# Mutating a minibinder against a MarR family regulator

The target is a MarR family transcriptional regulator from Halorubraceae: MYWTSESRAFLSAIHEAGGKATMRDIRHRTDLTEGQRQHQFEKLEDAGYIDVDRVEGLTSNNVAMKMASLTEAAVDDIQRGVLSGKTDYGRRASVDVAELAEDVQTTQQYVSEVLYPRLQELQQLSQRVDELESTS

The starting design is a 92-residue minibinder: HLSAKEQVSGLNAIVRDLRARLAAASDPERRRRIRRRIGQTEAVILRIGVASSLAAGDEEDLETLEDVIESALYDHPDQRDELREIRRMARQ

Predicted complex (target, then binder):
């Protein structure tokens, strides 16, 4: 497998983290875009260089996130110097620019019309449950 | 009375079961239905998580949730509109 500069950066970030790194750790340790990072999760798992697990307990609300662990194949290649070796200039990100532009639209209408009402519903439901429990 | 953590933890278990069923399924139509259900459930998880973190003012959790939202956007294109809305919420 040819390692692109993106794949080397991704694997190096995991290696520097001690062989296991969450998607947040990898974001902090690389200059890769979100699309590049998600592509590398898929590509390197398919190639057998990482195992991907979903871990809990990393936020106060227990939302799970991906964690990459280096396999023996990746460790062996790192020890042979593959991460420091070759540049693959053929790697070019092919991002659909039109999809990225859609994200520029204002979000304030969504927050006011959808999100705050849902927050209010959650808060009201929690308050009703607390009231019932306090009377017993 | 279920806290956001309790709600998310229960939904995480549902996603784990769905992922196990997906791994066992060979029929492409069944696999598509299971993937769709996974994406729908993960969007609900993220909406609860983002709402909870906003209410608590927990900026570190919000940054973490943005990473999870981006992963979900990549994995679940059928949930793109909902996930983009949740992402905008997290960034406010």
């Amino acid at each position: 497998m040819y390692w692109t500069s993106e794949s080397r950066a991704f694997l190096s970030a995991i290696h520097e983290a001690g062989g296991k790194a969450t998607m947040r750790d990898i974001r902090h340790r690389t200059d890769l875009t979100e699309g590049q990072r998600q592509h590398q999760f898929e590509k390197l798992e398919d190639a057998g260089y990482i195992d991907v697990d979903r871990v809990e307990g990393l936020t106060s609300n227990n939302v799970a996130m991906k964690m990459a662990s280096l396999t023996e194949a990746a460790v062996d290649d790192i020890q042979r110097g593959v991460l420091s070796g070759k540049t693959d200039y053929g790697r070019r990100a092919s991002v659909d620019v039109a999809e990225l532009a859609e994200d520029v639209q204002t979000t304030q209408q969504y927050v006011s019309e959808v999100l705050y009402p849902r927050l209010q519903e959650l808060q009201q439901l929690s308050q009703r449950v607390d009231e019932l429990e306090s009377t017993s | 009375h279920l806290s956001a953590k309790e709600q998310v933890s229960g939904l995480n278990a549902i996603v784990r079961d769905l992922r196990a069923r997906l791994a066992a399924a060979s029929d492409p139509e069944r696999r598509r239905r299971i993937r769709r259900r996974i994406g729908q459930t993960e969007a609900v998880i993220l909406r609860i998580g983002v709402a909870s973190s906003l209410a608590a003012g927990d900026e570190e959790d919000l940054e973490t949730l943005e990473d999870v939202i981006e992963s979900a956007l990549y994995d679940h294109p059928d949930q793109r509109d909902e996930l983009r809305e949740i992402r905008r919420m997290a960034r406010q």

The site centers on a target loop running from Glu56 to Ala64, which the binder's first three helices surround. The binder's third helix also reaches across the target's helices, from Met23, Arg24 and Arg27 to Glu34, Gln38 and Glu42, and meets Arg54 and Lys66 on the target's strands.

All structures and binding outcomes here come from computational prediction, not measurement. Each mutant is made from, and compared with, the baseline, meaning the best design so far.

## Arg47 to Ile, Met89 to Ala, Gln92 to Arg

Q: Binder residues Arg47 (helix 2), Met89 (helix 4) and Gln92 (the tail) have no steady target contact. Assume they become Ile, Ala and Arg. Is binding predicted to drop?

A: Yes, sharply, and no reliable pose emerges. Interface contacts cannot explain this, though the binder's own fold may suffer. The starting design remains the baseline.

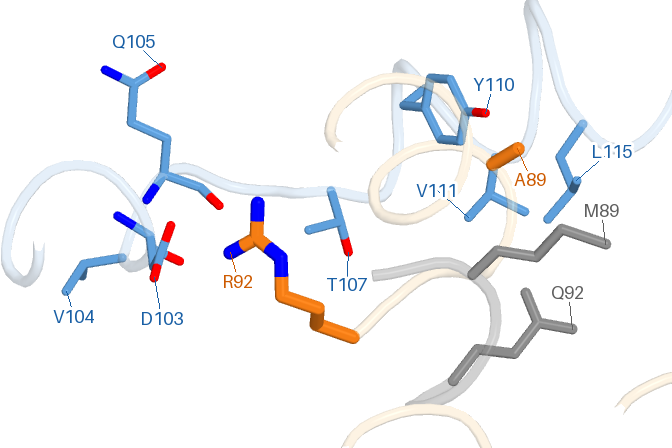
Gln92 to Arg and Met89 to Ala near target Val104, Tyr110 and Val111, with old side chains gray, new ones orange and target residues blue. Dashes in these pictures mark polar contacts in a single prediction; a bond that most other predictions lack is treated as absent in the text.

## Ala51 to Asp, Glu70 to Arg

Q: Binder Ala51 in helix 2 lies off the interface, while Glu70 in helix 3 rests against the similarly charged target Glu34. Does changing them to Asp and Arg reduce predicted binding?

A: No, it holds about level. Asp51 makes no steady contact. Arg70 forms a salt bridge with target Glu34 but approaches target Arg27, perhaps trading one repulsion for another. Neither mutation is kept.

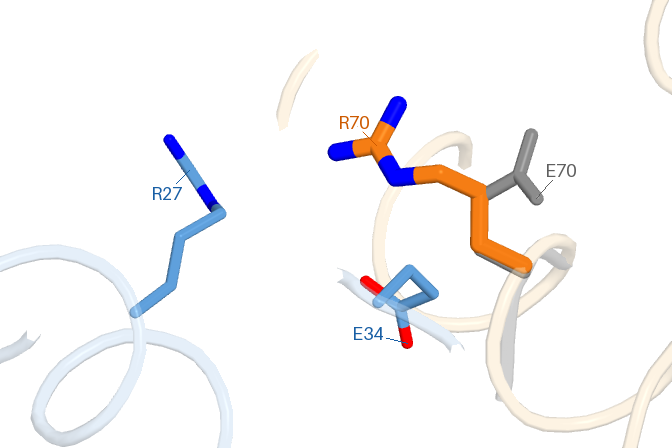
Glu70 to Arg with target Arg27 and Glu34.

## Asp61 to Gln, Leu65 to His, Asp81 to Lys

Q: In binder helix 3, Asp61 hydrogen-bonds to target Ser60 and Leu65 presses on target Val63. Asp81 in helix 4 has no steady partner. Do Gln61, His65 and Lys81 leave predicted binding intact?

A: No, they impair it severely, leaving the pose uncertain. Disturbing two contacts with the target loop is a plausible cause, though no single mutation can be blamed. All are discarded.

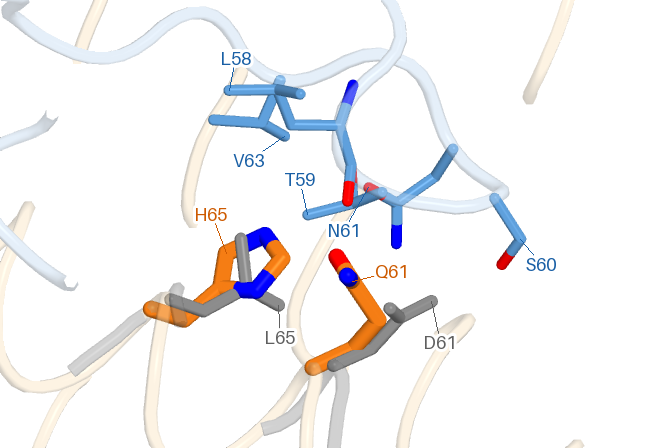
Asp61 to Gln and Leu65 to His beside target Thr59, Ser60 and Val63.

## Ser9 to Asn, Asn12 to Gln, Ala23 to Ile

Q: In binder helix 1, Ser9 hydrogen-bonds to target Asn62, Asn12 touches target Glu56 and bonds to the Asn62 backbone, and Ala23 has no steady contact. How is predicted binding affected by Asn9, Gln12 and Ile23?

A: Positively. Asn9 keeps the bond to target Asn62, and Ile23 stays off the interface. Gln12 hydrogen-bonds to target Glu56 and the backbones of Asn62 and Ala64, and lies against Val63. Its longer reach may explain the gain, but it is not tested alone. All three mutations enter the baseline.

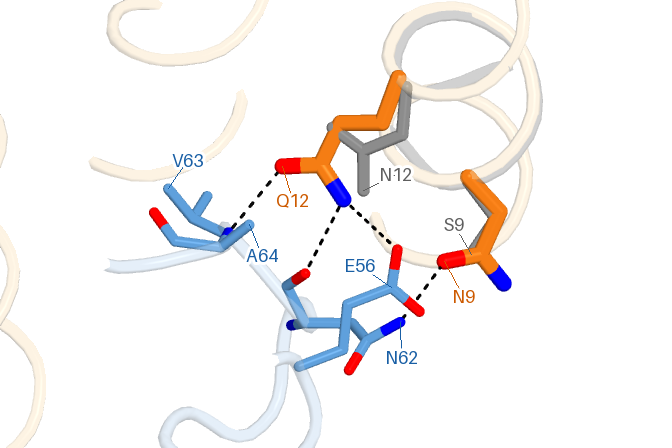
Asn12 to Gln and Ser9 to Asn with target Glu56, Asn62, Val63 and Ala64.

## Ser71 to Asp

Q: Binder Ser71 in helix 3 touches target Met23 and hydrogen-bonds to Lys66. Assume it becomes Asp. Is binding predicted to drop?

A: Yes. Asp71 gains a salt bridge with target Lys66 and a hydrogen bond to Gln38, but the pose shifts and binder Tyr74 loses its bond to target Glu42. Stripping water from a charge beside target Met23 may cost more than the bridge repays. Ser71 stays.

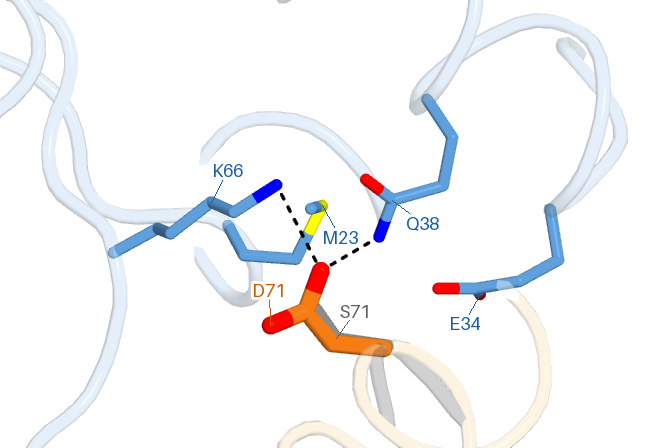
Ser71 to Asp among target Met23, Glu34, Gln38 and Lys66.

## Asn9 to Phe, Glu63 to Ser

Q: Binder Asn9 hydrogen-bonds to target Asn62, while Glu63 in helix 3 has no steady partner. Does changing them to Phe and Ser reduce predicted binding?

A: Yes, it does. Neither new residue keeps a steady target contact. Phenylalanine cannot supply the side-chain hydrogen bond that both Ser9 and Asn9 make, a likely cost, although Ser63 may contribute. The baseline stands.

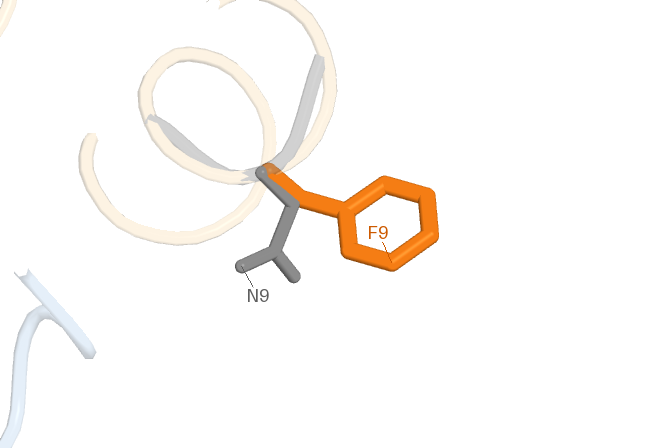
Asn9 to Phe, with no target residue near enough to draw.

## Val8 to Tyr, Val68 to Leu

Q: Binder Val8 (helix 1) and Val68 (helix 3) both touch target Val63, and Val68 also meets target Met65. Do Tyr8 and Leu68 leave predicted binding intact?

A: No, it falls steeply, with no dependable pose. Both replacements are larger, so either could overfill the space around target Val63. Both valines are retained.

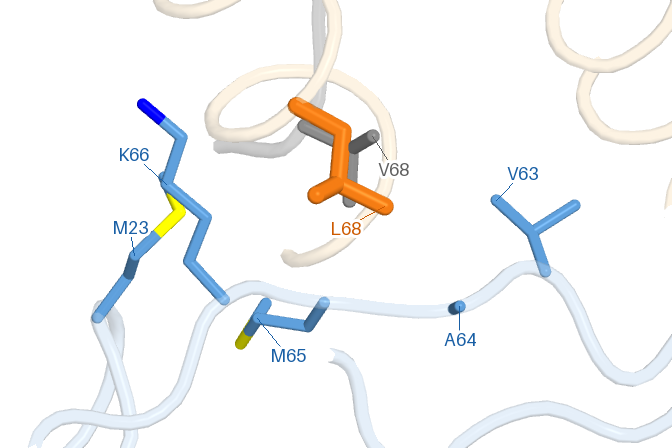
Val68 to Leu near target Met23, Val63 and Met65.

## Gly49 to Gln

Q: Binder Gly49 in helix 2 hydrogen-bonds through its backbone to target Asn61. How is predicted binding affected by Gln here?

A: Very negatively, and the binder cannot be placed with confidence. Glycine has no side chain, which probably lets the target loop nestle against this helix. Gly49 stays.

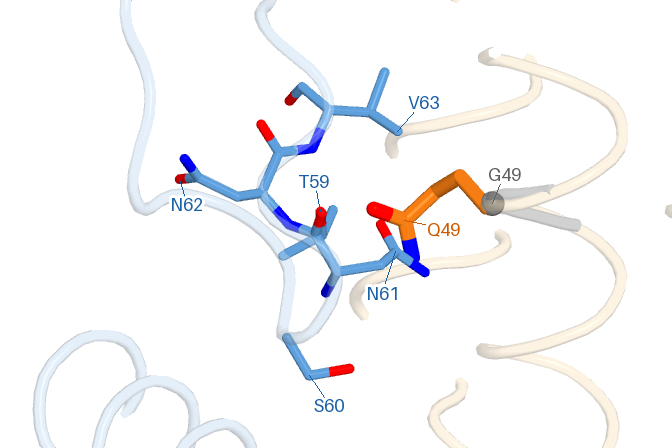
Gly49 to Gln beside the target loop from Thr59 to Val63.

## Leu65 to Lys, Asp67 to Glu, Tyr74 to Asn

Q: Along binder helix 3, Leu65 touches target Val63, Asp67 pairs with target Arg27, and Tyr74 meets target Gln38 and Glu42. Assume they become Lys, Glu and Asn. Is binding predicted to drop?

A: Yes, a great deal, and no convincing pose remains. A charge against hydrophobic target Val63 and the loss of the tyrosine ring are both suspects. None of the mutations is kept.

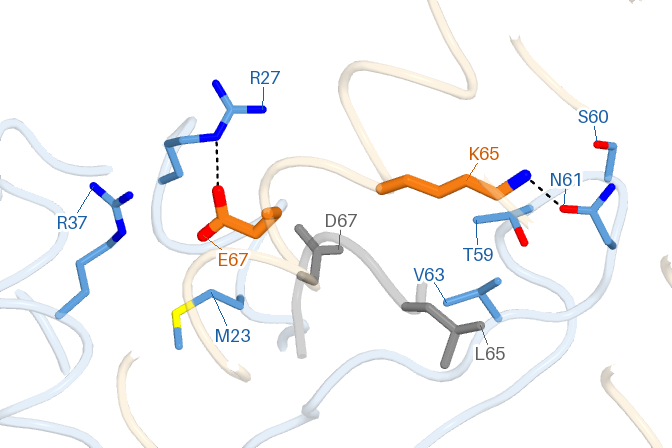
Asp67 to Glu and Leu65 to Lys near target Met23, Arg27 and Val63.

## Glu70 to Tyr, Asp75 to Lys

Q: Binder Glu70 lies against target Glu34, and Asp75, further along helix 3, forms a salt bridge with target Lys66. Does changing them to Tyr and Lys reduce predicted binding?

A: Yes, greatly. The binder adopts a different pose, with Tyr70 against target Glu34, Gly35 and Gln38, and Lys75 paired with target Glu42. Reversing the charge that faces target Lys66 may drive the move. The baseline is unchanged.

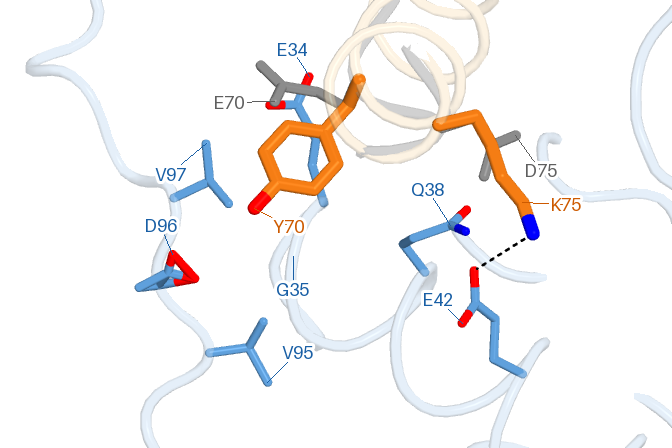
Glu70 to Tyr and Asp75 to Lys with target Glu34, Gly35, Gln38 and Glu42.

## Thr64 to Ile

Q: Binder Thr64 in helix 3 hydrogen-bonds to target Arg24 and touches Thr59. Does Ile leave predicted binding intact?

A: Yes, and it improves it. Ile64 gives up the hydrogen bond but fits against target Arg24, Leu58 and Thr59, while binder Asp67 gains a salt bridge to Arg24. This spot seems to reward nonpolar bulk more than a hydroxyl. Ile64 joins the baseline.

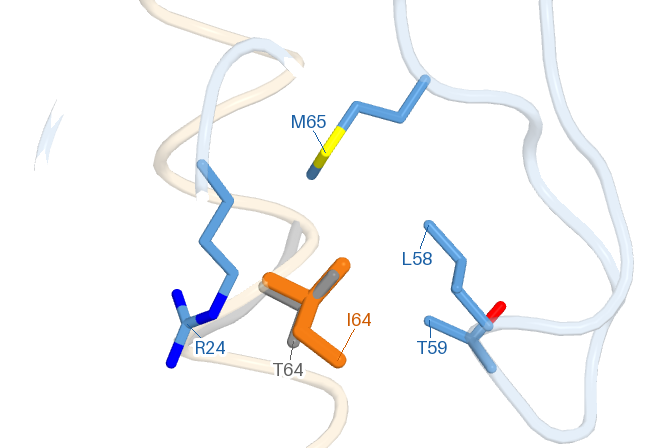
Thr64 to Ile among target Arg24, Leu58, Thr59 and Met65.

## Arg21 to Ala, Ile23 to Ala, Tyr74 to Glu

Q: Binder Arg21 and Ile23 in helix 1 have no steady target contact, while Tyr74 rests on target Gln38. How is predicted binding affected by Ala21, Ala23 and Glu74?

A: Negatively, by a wide margin. Glu74 touches target Glu34, Gly35 and Gln38 in a shifted pose. An acid probably suits this acidic stretch poorly, though the alanines, both off the interface, could also matter. All three are set aside.

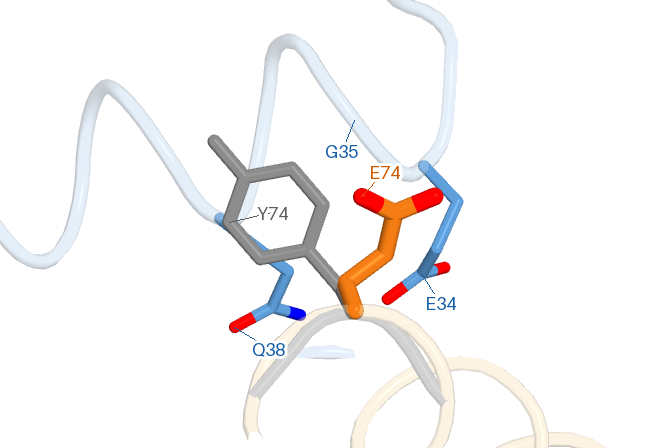
Tyr74 to Glu with target Glu34, Gly35 and Gln38.

## Gly49 to Gln, with Ile64 present

Q: Binder Gly49 still makes its backbone bond to target Asn61. Assume Gln is introduced into the current baseline. Is binding predicted to drop?

A: Yes, heavily, again without a trustworthy pose. Ile64 apparently does nothing to relieve the suspected crowding, and Gly49 remains.

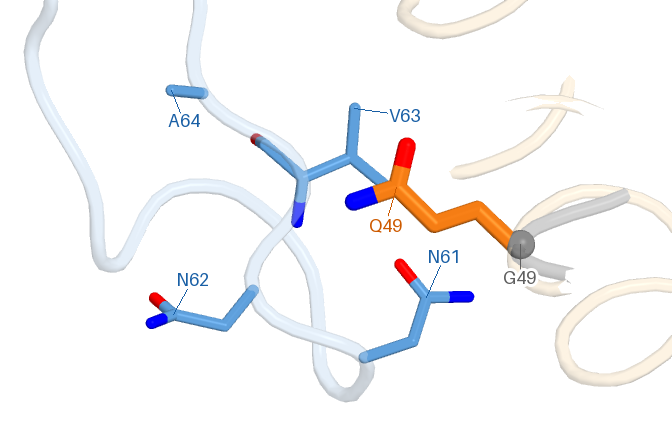
Gly49 to Gln beside target Asn61, Asn62, Val63 and Ala64.

## Arg33 to Asn, Glu63 to Asp

Q: Binder Arg33 in helix 2 lies off the interface, while Glu63 now forms a salt bridge with target Arg24. Does changing them to Asn and Asp reduce predicted binding?

A: No, it increases it. Asp63 keeps the bridge in a shifted pose, and Asn33 makes no steady contact. The shorter acid may hold target Arg24 more neatly, but the contacts do not reveal which mutation helps. Both enter the baseline.

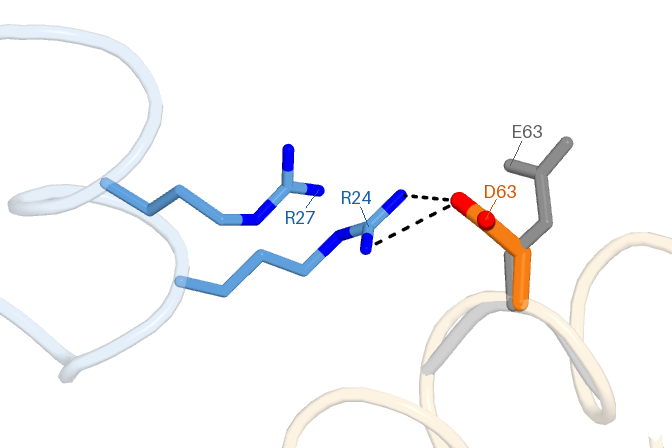
Glu63 to Asp with target Arg24 and Arg27.

## Gly49 to Gln, Ser71 to Asp

Q: Binder Gly49 bonds to target Asn61, and Ser71 touches target Met23 and hydrogen-bonds to Gln38 and Lys66. Do Gln49 and Asp71 together leave predicted binding intact?

A: No, they badly impair it. Gln49 bonds to the backbones of target Asn61 and Asn62, and Asp71 forms salt bridges with target Arg54 and Lys66. However, binder Lys5 and Val8 lose their hold on the loop, suggesting that Gln49 wedges helix 1 away. Neither is kept.

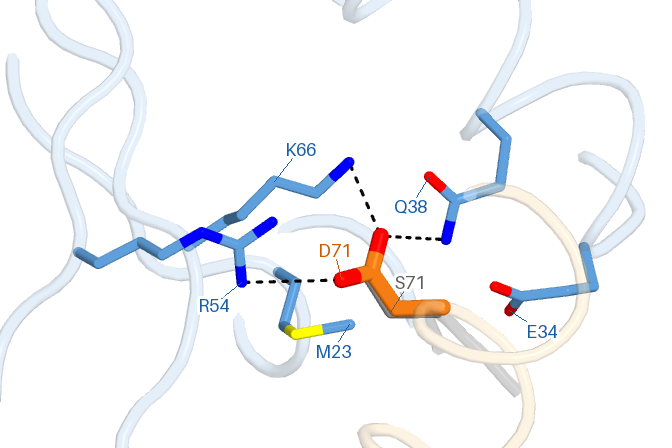
Ser71 to Asp with target Met23, Gln38, Arg54 and Lys66.

## Asp27 to Ser, Leu65 to Ile

Q: Binder Asp27 sits in a loop with no steady target contact, and Leu65 touches target Val63. How is predicted binding affected by Ser27 and Ile65?

A: It isn't, really. Ser27 stays off the interface and Ile65 still meets target Val63, although binder Ile45 no longer does. A similar hydrophobic side chain seems to suffice. The baseline stands.

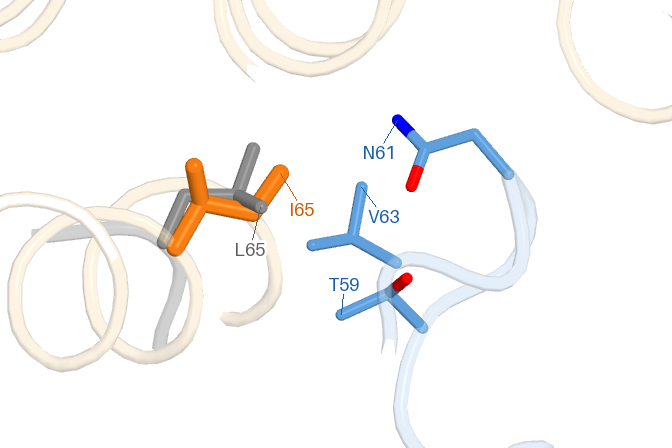
Leu65 to Ile with target Thr59, Asn61 and Val63.

## Ile64 to Ser

Q: Binder Ile64 lies against target Arg24 and Thr59. Assume it becomes Ser. Is binding predicted to drop?

A: Yes. Ser64 hydrogen-bonds to target Arg24, as Thr64 does in the starting design, but the packing disappears and binder Asp67 loses its bridge to Arg24. Both hydroxyl residues trail isoleucine, which points to nonpolar contact as the advantage. Ile64 stays.

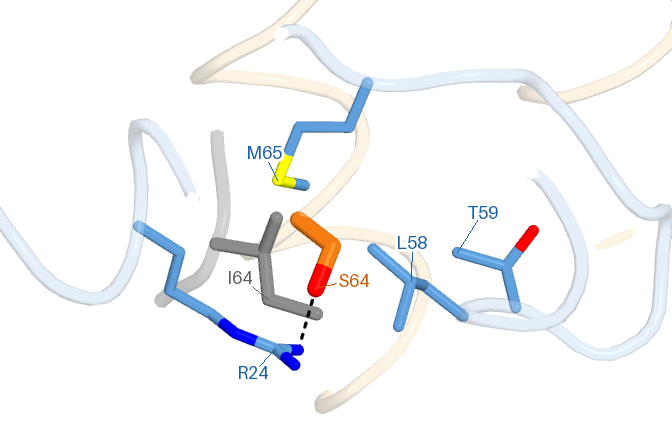
Ile64 to Ser among target Arg24, Leu58, Thr59 and Met65.

## Leu65 to Ile

Q: Binder Leu65 rests on target Val63. Does Ile alone reduce predicted binding?

A: No, it stays about level. Ile65 preserves the contact, while binder Ile45 again loses its own with target Val63. The two isomers appear nearly interchangeable here, and Leu65 is retained.

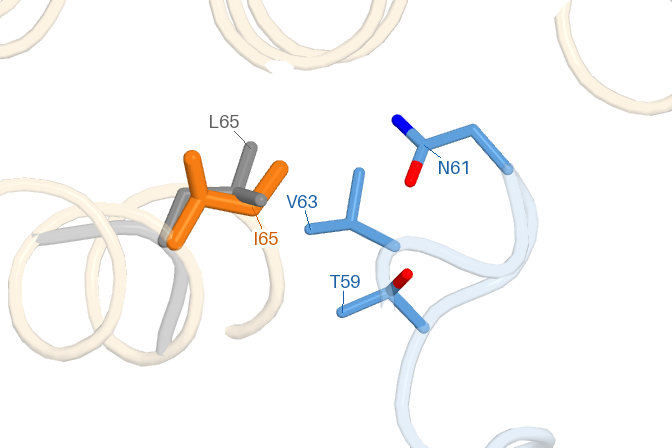
Leu65 to Ile beside target Thr59, Asn61 and Val63.

## Ala43 to Val, Gly49 to Gln, Leu73 to Ile

Q: Binder Ala43 (helix 2) and Leu73 (helix 3) have no steady target contact, while Gly49 bonds to target Asn61. Do Val43, Gln49 and Ile73 leave predicted binding intact?

A: No, it declines sharply. Val43 and Ile73 stay off the interface. Gln49 bonds to the target loop's backbone, but binder Lys5 and Val8 again lose their contacts. Every mutant carrying Gln49 fares far worse, consistent with crowding. None of these mutations is kept.

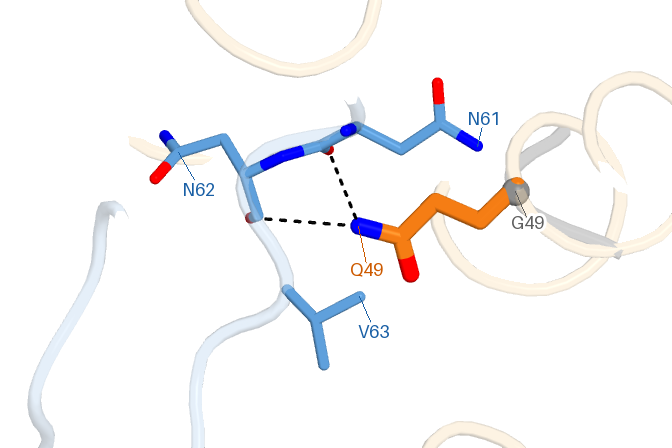
Gly49 to Gln with target Asn61, Asn62 and Val63.

## The best design

The best design is the baseline reached with Arg33 to Asn and Glu63 to Asp. It also carries Ser9 to Asn, Asn12 to Gln, Ala23 to Ile and Thr64 to Ile. It is predicted to bind far better than the starting design, and its interface is modelled with confidence.

Its sequence is: HLSAKEQVNGLQAIVRDLRARLIAASDPERRRNIRRRIGQTEAVILRIGVASSLAAGDEEDLDILEDVIESALYDHPDQRDELREIRRMARQ

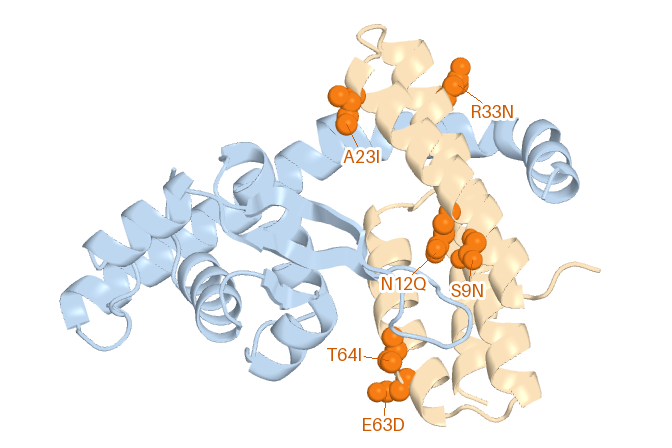
The final complex, with the target pale blue, the binder pale orange and side chains that differ from the start as orange spheres.

## What this target wants

The predictions favor a close fit around the target loop. Binder Val8, Ile45, Leu65 and Val68 surround target Val63 with modest hydrophobic side chains, and Ile serves about as well as Leu at 65. Binder Gly49 leaves room for the loop, while Asn9, Gln12, Ser53 and Asp61 supply its hydrogen bonds.

Along binder helix 3, the favored pattern is nonpolar Ile64 against target Arg24 and Thr59, acids at 63 and 67 facing target Arg24 and Arg27, a small neutral Ser71, Tyr74 over target Gln38, and Asp75 opposite target Lys66.

The clearest things to avoid, each tested alone, are Gln at binder position 49, Asp at 71 and a small hydroxyl residue at 64. Combined mutations also caution against extra bulk at 8 or 68, polar residues at 65, replacing Tyr74 and reversing the charge at 75. New salt bridges and hydrogen bonds do not guarantee better predicted binding, especially when they displace existing contacts with the target loop.